User: An arginine juts from a helix beside a patch of hydrophobic side chains on my target, the 14-3-3 family member tyrosine 3-monooxygenase/tryptophan 5-monooxygenase activation protein, beta polypeptide like isoform X1.

The target sequence is MDKSELVQKAKLAEQAERYDDMAAAMKAVTEGDIELSNEERNLLSVAYKNVVGARRSSWRVVSSIEQKMEGSDKKQQMVKEYREKIEKELKEICNDVLVLLDKYLIPKATPAESRVFYLKMKGDYFRYLAEVAVGEEKNSIIGNSQEAYKDAFEISKAEMQPTHPIRLGLALNFSVFYYEILNSPEQACKLAKTAFDEAIAELDSLNEESYKDSTLIMQLLRDNLTLWTSDNQGEGEDAEEGQEN

The starting minibinder is DVVERIVRYVLRDNGLEDAVLRERVSDGNGIFVKVTFPKGVVIVINVTPLDDGRLIDVFFRDKEKGTKRSYRFILDDDDNLELVEKQELSSQ

Predicted complex (target, then binder):
Amino acid sequence: MDKSELVQKAKLAEQAERYDDMAAAMKAVTEGDIELSNEERNLLSVAYKNVVGARRSSWRVVSSIEQKMEGSDKKQQMVKEYREKIEKELKEICNDVLVLLDKYLIPKATPAESRVFYLKMKGDYFRYLAEVAVGEEKNSIIGNSQEAYKDAFEISKAEMQPTHPIRLGLALNFSVFYYEILNSPEQACKLAKTAFDEAIAELDSLNEESYKDSTLIMQLLRDNLTLWTSDNQGEGEDAEEGQEN
Amino acid sequence: DVVERIVRYVLRDNGLEDAVLRERVSDGNGIFVKVTFPKGVVIVINVTPLDDGRLIDVFFRDKEKGTKRSYRFILDDDDNLELVEKQELSSQ
């Protein structure tokens, strides 16, 4: 199936909300080993965000049910096995994305924007692995996520304006990594606030093609800052997950 | 026009009630609006639909004064506009 047909299939699958089909089509486009256009890059990202997002959401529901169960009956074992099934699917999806990134996407990423995008994506999918990781491998997964985010962050600061939506989205997700994975709310807030403040200082650099995306991510940064400072002061039990892109 | 109400509020809150609009850029749906004024004053407005109203996020920058602020409003179905959050970025 040629590239044009696969891209068209991915767009149709998106409209039909069939994200597994969308991801399969964009994986095949990526494995064609030609640098993706911005449109194709976004289609790939949207597809896998939805595919992995469904598993992350399911995992949280089932994990919450498992944690609240008492006793050692048959129902408790069934819930554990179901969580493990979801974890296996989640890990397979993340590893698929990480292979595409390492084998096809990052090596061909020439512009700084593309390099930041794919390195952020690498950080994201290691972060998703870290959310469910236990035991000895967890620290290695966390380290891989942090390294990818740091690399992306350095390039974004050197090459992109503070209002660029990819730079803002990276800052958002890297701050969520600090808060949720490293349990470092002070560093998470500092990173988010710096990104937010720098973007506001340069609002006039927003262009007509990207200001909507940039302002949406600025809202998410602000929302997370509000949530995280409220959590620190209140010590509430509402563990609402921070906003991410 | 809710954009004009927001802009008027923000200008007044920043001592700029006499500022004269230079440019207004919006999408076709009025969900994203950028309003610029002389002397480096910029207001950016983002509208998020709710079931029973609209959530309105606002970003303000005055380049000469170095003032940066963000606001959040709720516009309910009865056309009542309420400021629900204001953050002052006092980096000056």

How do they meet?

Model: That arginine is the target's Arg222, and the patch includes Phe196, Ile200, Leu203 and Met218. The binder lays its strands across them. All structures and outcomes here are computed, with no experiment behind them. Residues numbered 193 and above are the target's, and the rest are the binder's. Each round is compared with the incumbent, the best design so far.

User: Would Lys68 to Arg with Glu85 to Asp bind better or worse than the start?

Model: About the same, by prediction. Arg68 keeps lysine's packing on Ile200 and Ala201 and adds a hydrogen bond to the Asp197 backbone. The shorter Asp85 trades a hydrogen bond with Thr226 for a salt bridge with Arg222, while Phe59 loses touch with Gln219. The starting design remains the incumbent.

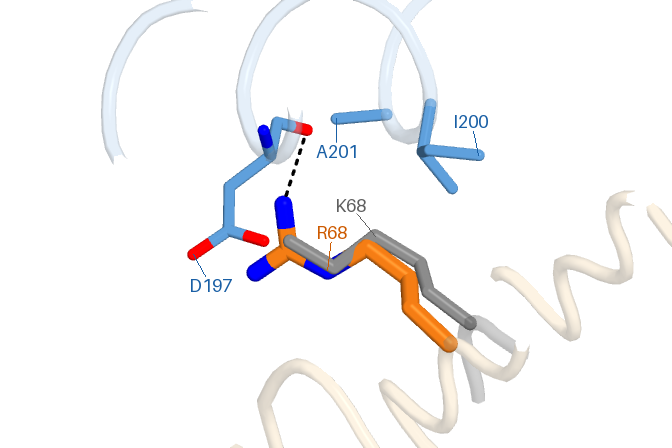
Lys68 to Arg near Asp197, Ile200 and Ala201, with the old side chain gray, the new one orange and target residues blue. Here and below, any dashes link polar atoms that lie close in one sampled model; a bond that most other predictions lack is treated as absent in the text.

User: Is Val42 to Leu with Asp57 to His harmful or helpful?

Model: Harmful, apparently: predicted binding falls, and no reliable complex emerges. Val42 packs on Leu203, and Asp57 lies against Gln219 and pairs with Arg222. Histidine gives up that negative charge and leucine adds bulk, so either could be responsible.

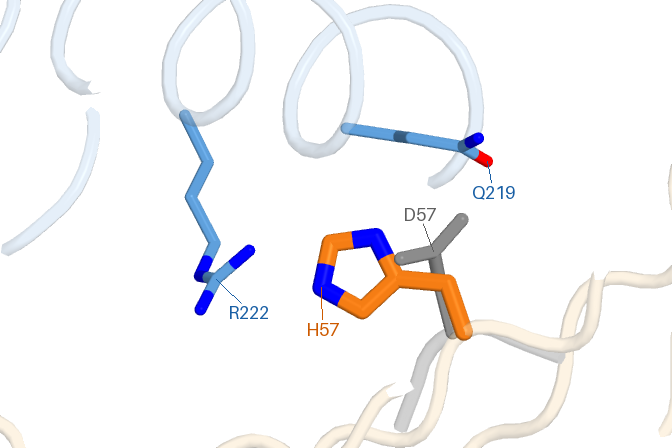
Asp57 to His beside the target's Gln219 and Arg222.

User: I'm thinking about Phe59 to Tyr with Glu85 to Asp. Worth it?

Model: Probably, yes. A large gain in binding is predicted, and this becomes the incumbent. Mid-sheet, Tyr59 keeps phenylalanine's contacts with Phe196, Ile200 and Met218 but exchanges Gln219 for Leu203, covering more of the hydrophobic patch. Asp85 again pairs with Arg222, and Phe32 now reaches Leu206. The same salt bridge comes without a gain in the first round, which hints at the tyrosine, though neither mutation is tested alone.

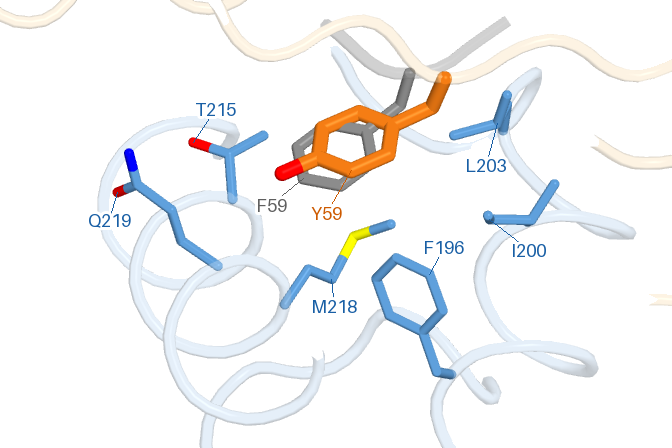
Phe59 to Tyr among the target's Phe196, Ile200, Leu203, Met218 and Gln219.

User: Is a variant with Val25 to Phe, Val42 to Met and Gln87 to Met worth synthesizing for tighter binding?

Model: Yes, likely worth it: the predicted improvement is large, and all three carry forward. Phe25 rests on Glu208, which valine only grazes. Met42 extends from Leu203 to Asp204. On the last strand, Met87 replaces glutamine's hydrogen bond to Thr226 with packing on Phe196, Arg222 and Leu225. Lys63 also gains a salt bridge with Asp204. Burying more nonpolar surface plausibly helps, but the credit belongs to the set.

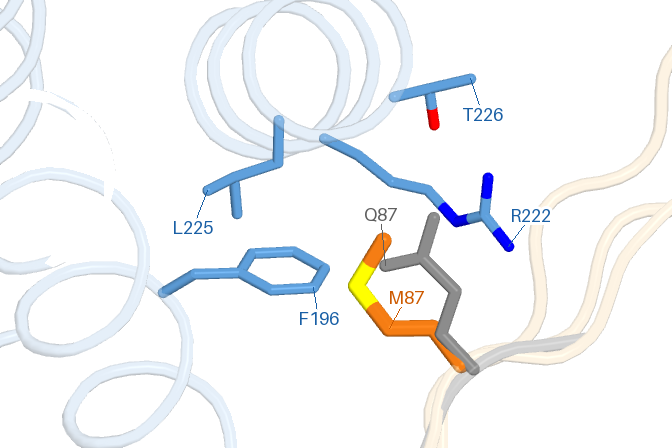
Gln87 to Met near the target's Phe196, Arg222, Leu225 and Thr226.

User: If Asn46 to Lys and Arg69 to Lys were made, would binding suffer?

Model: No, it is predicted to improve, making this the incumbent. Lys46 lies against Thr215 just as asparagine does, and Lys69 only brushes Ile200, where arginine has no stable contact. Lys34 even loses a hydrogen bond to the Asp204 backbone. These contacts don't explain the gain.

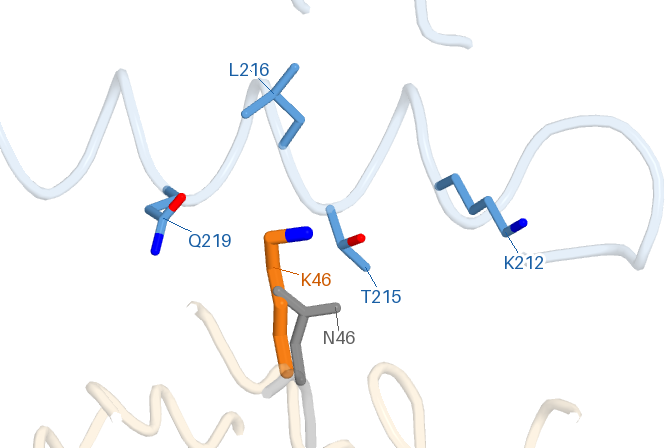
Asn46 to Lys near the target's Lys212, Thr215, Leu216 and Gln219.

User: Would Lys68 to Thr with Asp77 to Glu bind better or worse?

Model: Neither; the prediction is about level, so the incumbent stays. Thr68 still packs on Ile200 and Ala201, and a hydrogen bond to Asp197 replaces lysine's salt bridge. Loop position 77 has no lasting target contact either way. Position 68 seems tolerant, perhaps because lysine, arginine and threonine all supply that packing.

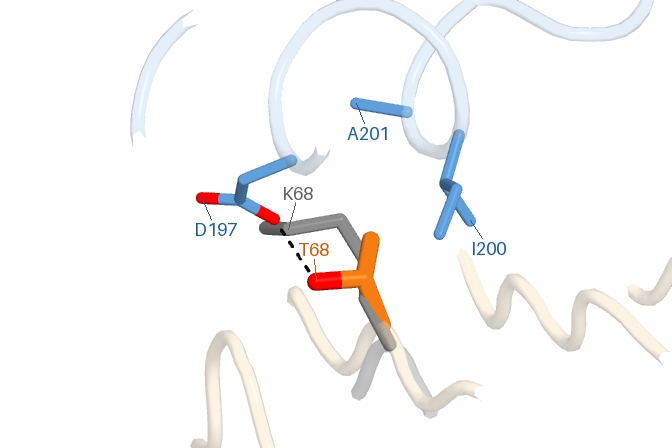
Lys68 to Thr beside the target's Asp197, Ile200 and Ala201.

User: Does Arg61 to Val with Arg72 to Gln help or harm?

Model: It harms predicted binding badly. Arg61 lies across Ile200 and Ala201, hydrogen-bonds to the Ala201 backbone and forms a salt bridge with Asp204. Short, nonpolar Val61 touches only Leu203. Gln72 removes a positive charge near Arg222 and hydrogen-bonds to it, but gives up the salt bridge with Asp223. The lost charge pairs are a likely cost, though their shares can't be separated.

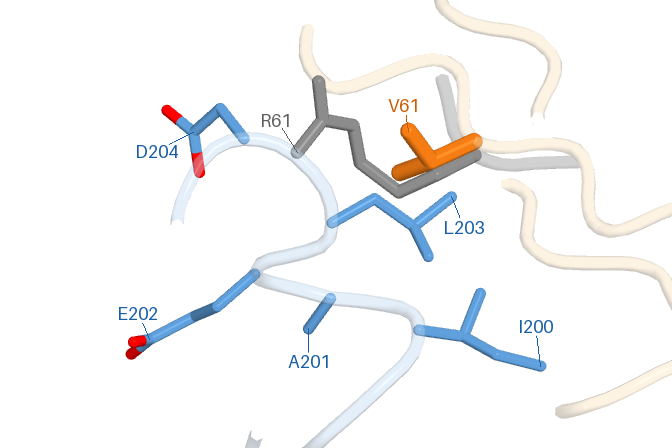
Arg61 to Val along the target's Ile200, Ala201, Leu203 and Asp204.

User: What about Thr36 to Arg with Leu50 to Lys? Worth it?

Model: Not for binding; no change is expected, and neither is kept. Arg36 reaches Asp204 for a salt bridge that threonine lacks, while position 50 stays off the target. Asp204 already pairs with Arg61 and Lys63, so another positive partner may add little.

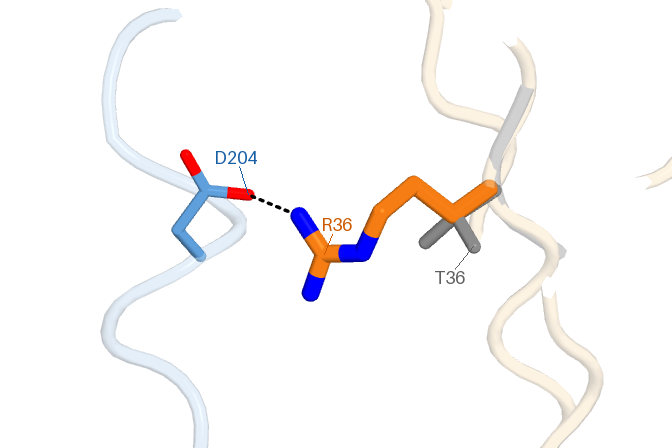
Thr36 to Arg with the target's Asp204.

User: Should I synthesize Met42 to Val with Val44 to Ala for tighter binding?

Model: Probably not; predicted binding looks unchanged, and the incumbent stands. Both smaller side chains still touch Leu203, but position 42 lets go of Asp204 and position 44 of Leu206. Lys63 loses its salt bridge, while Lys34 and Lys46 gain hydrogen bonds that may compensate. Methionine at 42 thus looks dispensable, at least in this pairing.

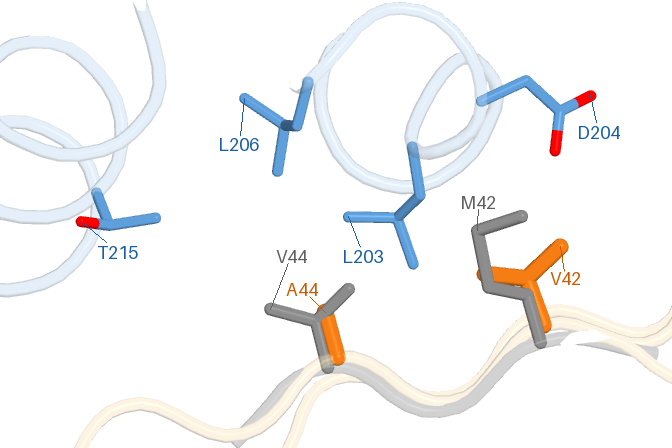
Met42 to Val and Val44 to Ala near the target's Leu203, Asp204, Leu206 and Thr215.

User: Would binding suffer with Lys34 to Ser, Lys63 to His and Glu88 to Lys?

Model: Yes, severely in the prediction, which finds no dependable pose. In the incumbent, Lys63 pairs with Asp204 from a loop, Lys34 skims Asp204 and Leu206, and Glu88 skims Lys193. The mutations remove positive charge near an aspartate and add it near a lysine, which may be unfavorable. The previous round loses the Lys63 salt bridge harmlessly, so that alone is an unlikely explanation.

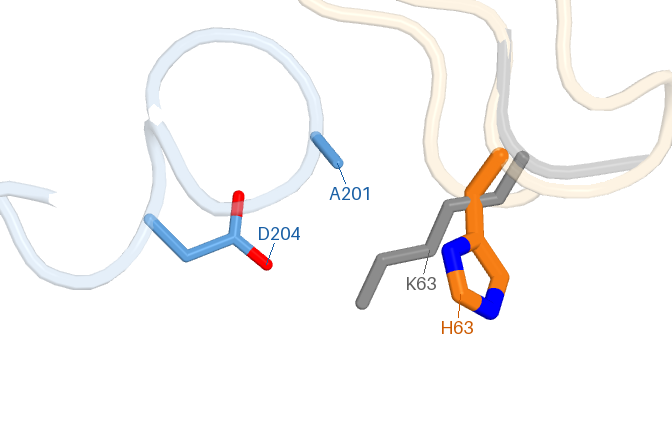
Lys63 to His near the target's Ala201 and Asp204, overlaid on the incumbent's pose.

User: Is Phe32 to Tyr with Glu88 to Asp better or worse than the incumbent?

Model: They are modelled as about equal, so nothing changes hands. Tyr32 sits on Leu206, Tyr211 and Thr215 just as phenylalanine does, suggesting the ring does the work and the hydroxyl adds little. Asp88 drops only a marginal contact with Lys193.

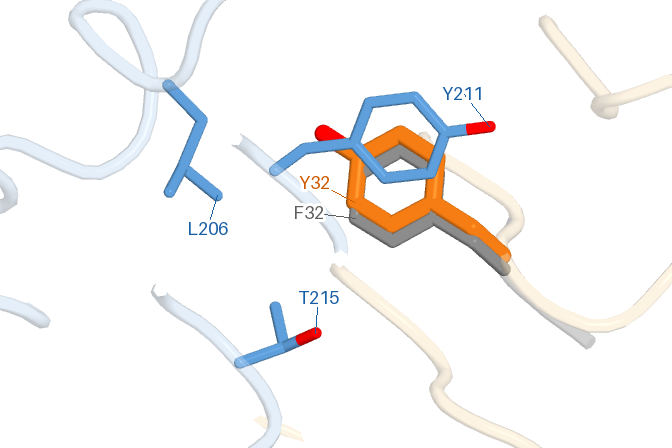
Phe32 to Tyr against the target's Leu206, Tyr211 and Thr215.

User: Is Met42 to Lys with Asp57 to Trp helpful or harmful?

Model: Very harmful, by prediction, with no trustworthy complex to inspect. Lysine would bring a charge to the contact with hydrophobic Leu203, and tryptophan would put a bulky ring where Asp57 hydrogen-bonds to Gln219. Both replacements of Asp57 accompany losses, but each comes with a mutation at 42, so the cause stays open.

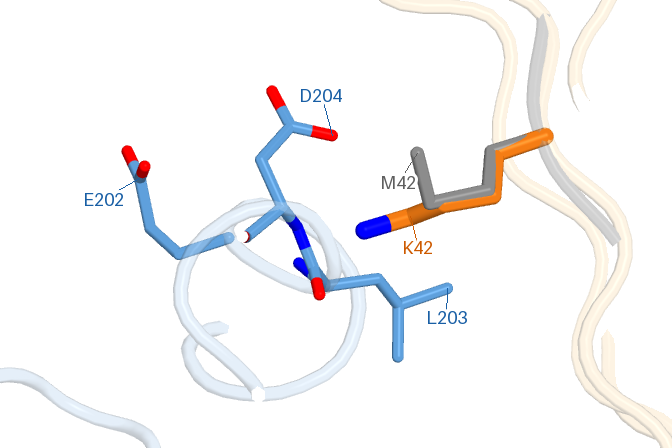
Met42 to Lys near the target's Glu202, Leu203 and Asp204, overlaid on the incumbent's pose.

User: I'm considering Ser70 to Asp with Arg72 to Lys. Worth it?

Model: Probably not; binding is predicted to fall sharply, and the pose becomes uncertain. Ser70 tucks against Phe196 and hydrogen-bonds to Arg222 through both side chain and backbone. Aspartate might seem a natural partner for arginine, but it could crowd this spot or bury charge against Phe196. Lys72 keeps its charge yet may reach Asp223 less well than arginine does.

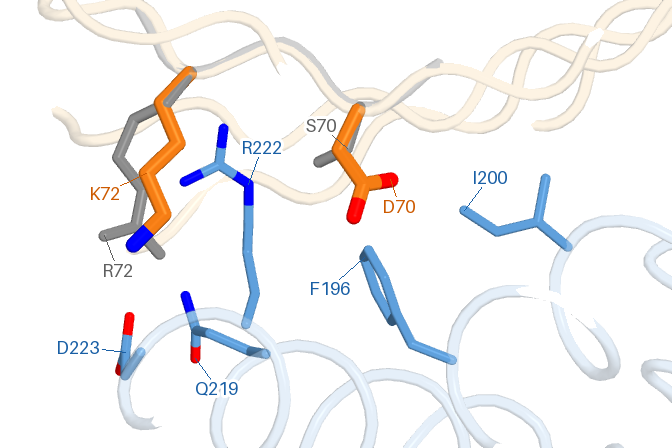
Ser70 to Asp and Arg72 to Lys near the target's Phe196, Arg222 and Asp223, overlaid on the incumbent's pose.

User: For tighter binding, is Phe32 to Leu with Lys86 to Arg and Met87 to Tyr worth making?

Model: No, it is expected to bind far worse. Leu32 keeps Tyr211 and Thr215 but loses Leu206. Tyr87 only grazes Lys193 and Phe196, giving up methionine's packing on Phe196, Arg222 and Leu225, perhaps because a rigid ring cannot settle there. Arg86 loses a faint contact with Arg222, and Ser70 loses its backbone hydrogen bond to it. Poorer packing at both ends of the interface is a plausible cause.

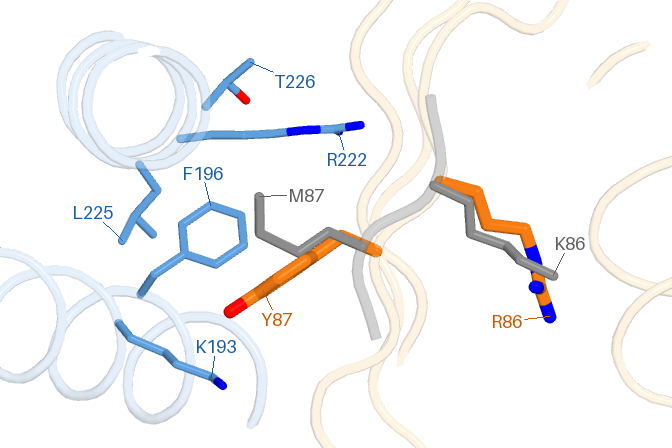
Met87 to Tyr and Lys86 to Arg near the target's Lys193, Phe196, Arg222 and Leu225.

User: If Lys34 to Gln and Tyr59 to Arg were made, would binding suffer?

Model: Yes, the predicted loss is large, and no convincing pose remains. Arginine would put a charge amid Phe196, Ile200, Leu203 and Met218, where tyrosine's ring fits. That is the chemically obvious suspect, since Lys34 only skims the target, but Gln34 can't be cleared.

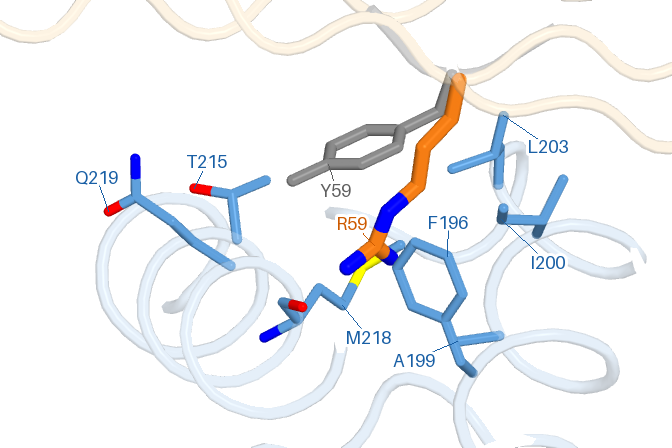
Tyr59 to Arg among the target's Phe196, Ile200, Leu203 and Met218, overlaid on the incumbent's pose.

User: Would Lys34 to Leu with Ser70 to Gly bind better or worse?

Model: Far worse, according to the prediction, again without a reliable pose. Glycine removes the hydroxyl that bonds to Arg222 and may loosen the strand, while leucine removes the charge near Asp204. Every variant replacing Lys34 or Ser70 fares badly, though always alongside other mutations.

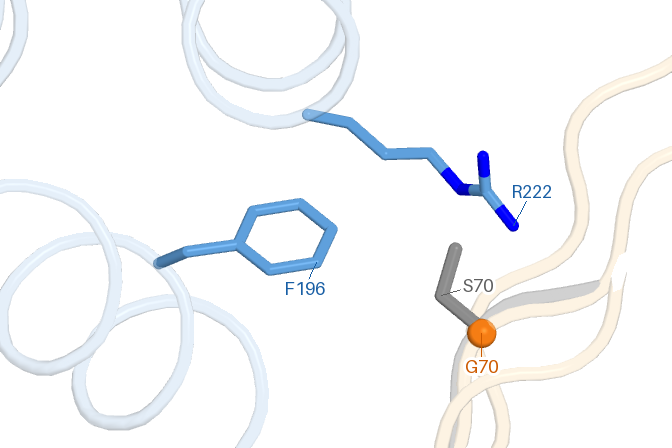
Ser70 to Gly beside the target's Phe196 and Arg222, overlaid on the incumbent's pose.

User: Which design comes out best, and what does this target want?

Model: The fifth round's design, predicted to bind far better than the start, with a confidently modelled interface. It carries Phe25, Met42, Lys46, Tyr59, Lys69, Asp85 and Met87.

Its sequence is DVVERIVRYVLRDNGLEDAVLRERFSDGNGIFVKVTFPKGVMIVIKVTPLDDGRLIDVYFRDKEKGTKKSYRFILDDDDNLELVDKMELSSQ

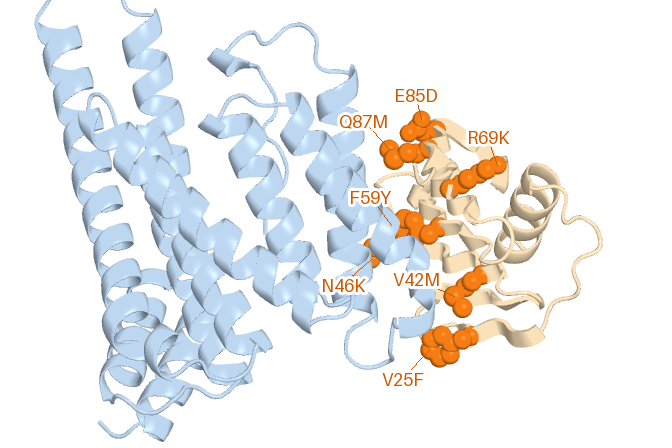
The final complex, with the target pale blue, the binder pale orange and side chains that differ from the start as orange spheres.

The predictions favor a hydrophobic center: tyrosine at binder position 59 over Phe196, Ile200, Leu203 and Met218, flexible methionine at 87 against Phe196 and Leu225, and Leu89 alongside. They favor an aromatic ring at 32 on Leu206 and Tyr211, with modest nonpolar side chains at 42 and 44 on Leu203.

Around that center they favor matched polar partners: Ser70 and Asp85 for Arg222, Arg61 for Asp204, Arg72 for Asp223 and Asp57 for Gln219. Lys34 is safest kept, while position 68 tolerates variety and extra charge toward Asp204 brings no predicted gain. With the caveat that these mutations all come in combinations, the predictions argue against positive charge at 42 or 59, rings at 57 or 87, shortening Arg61 and replacing Ser70.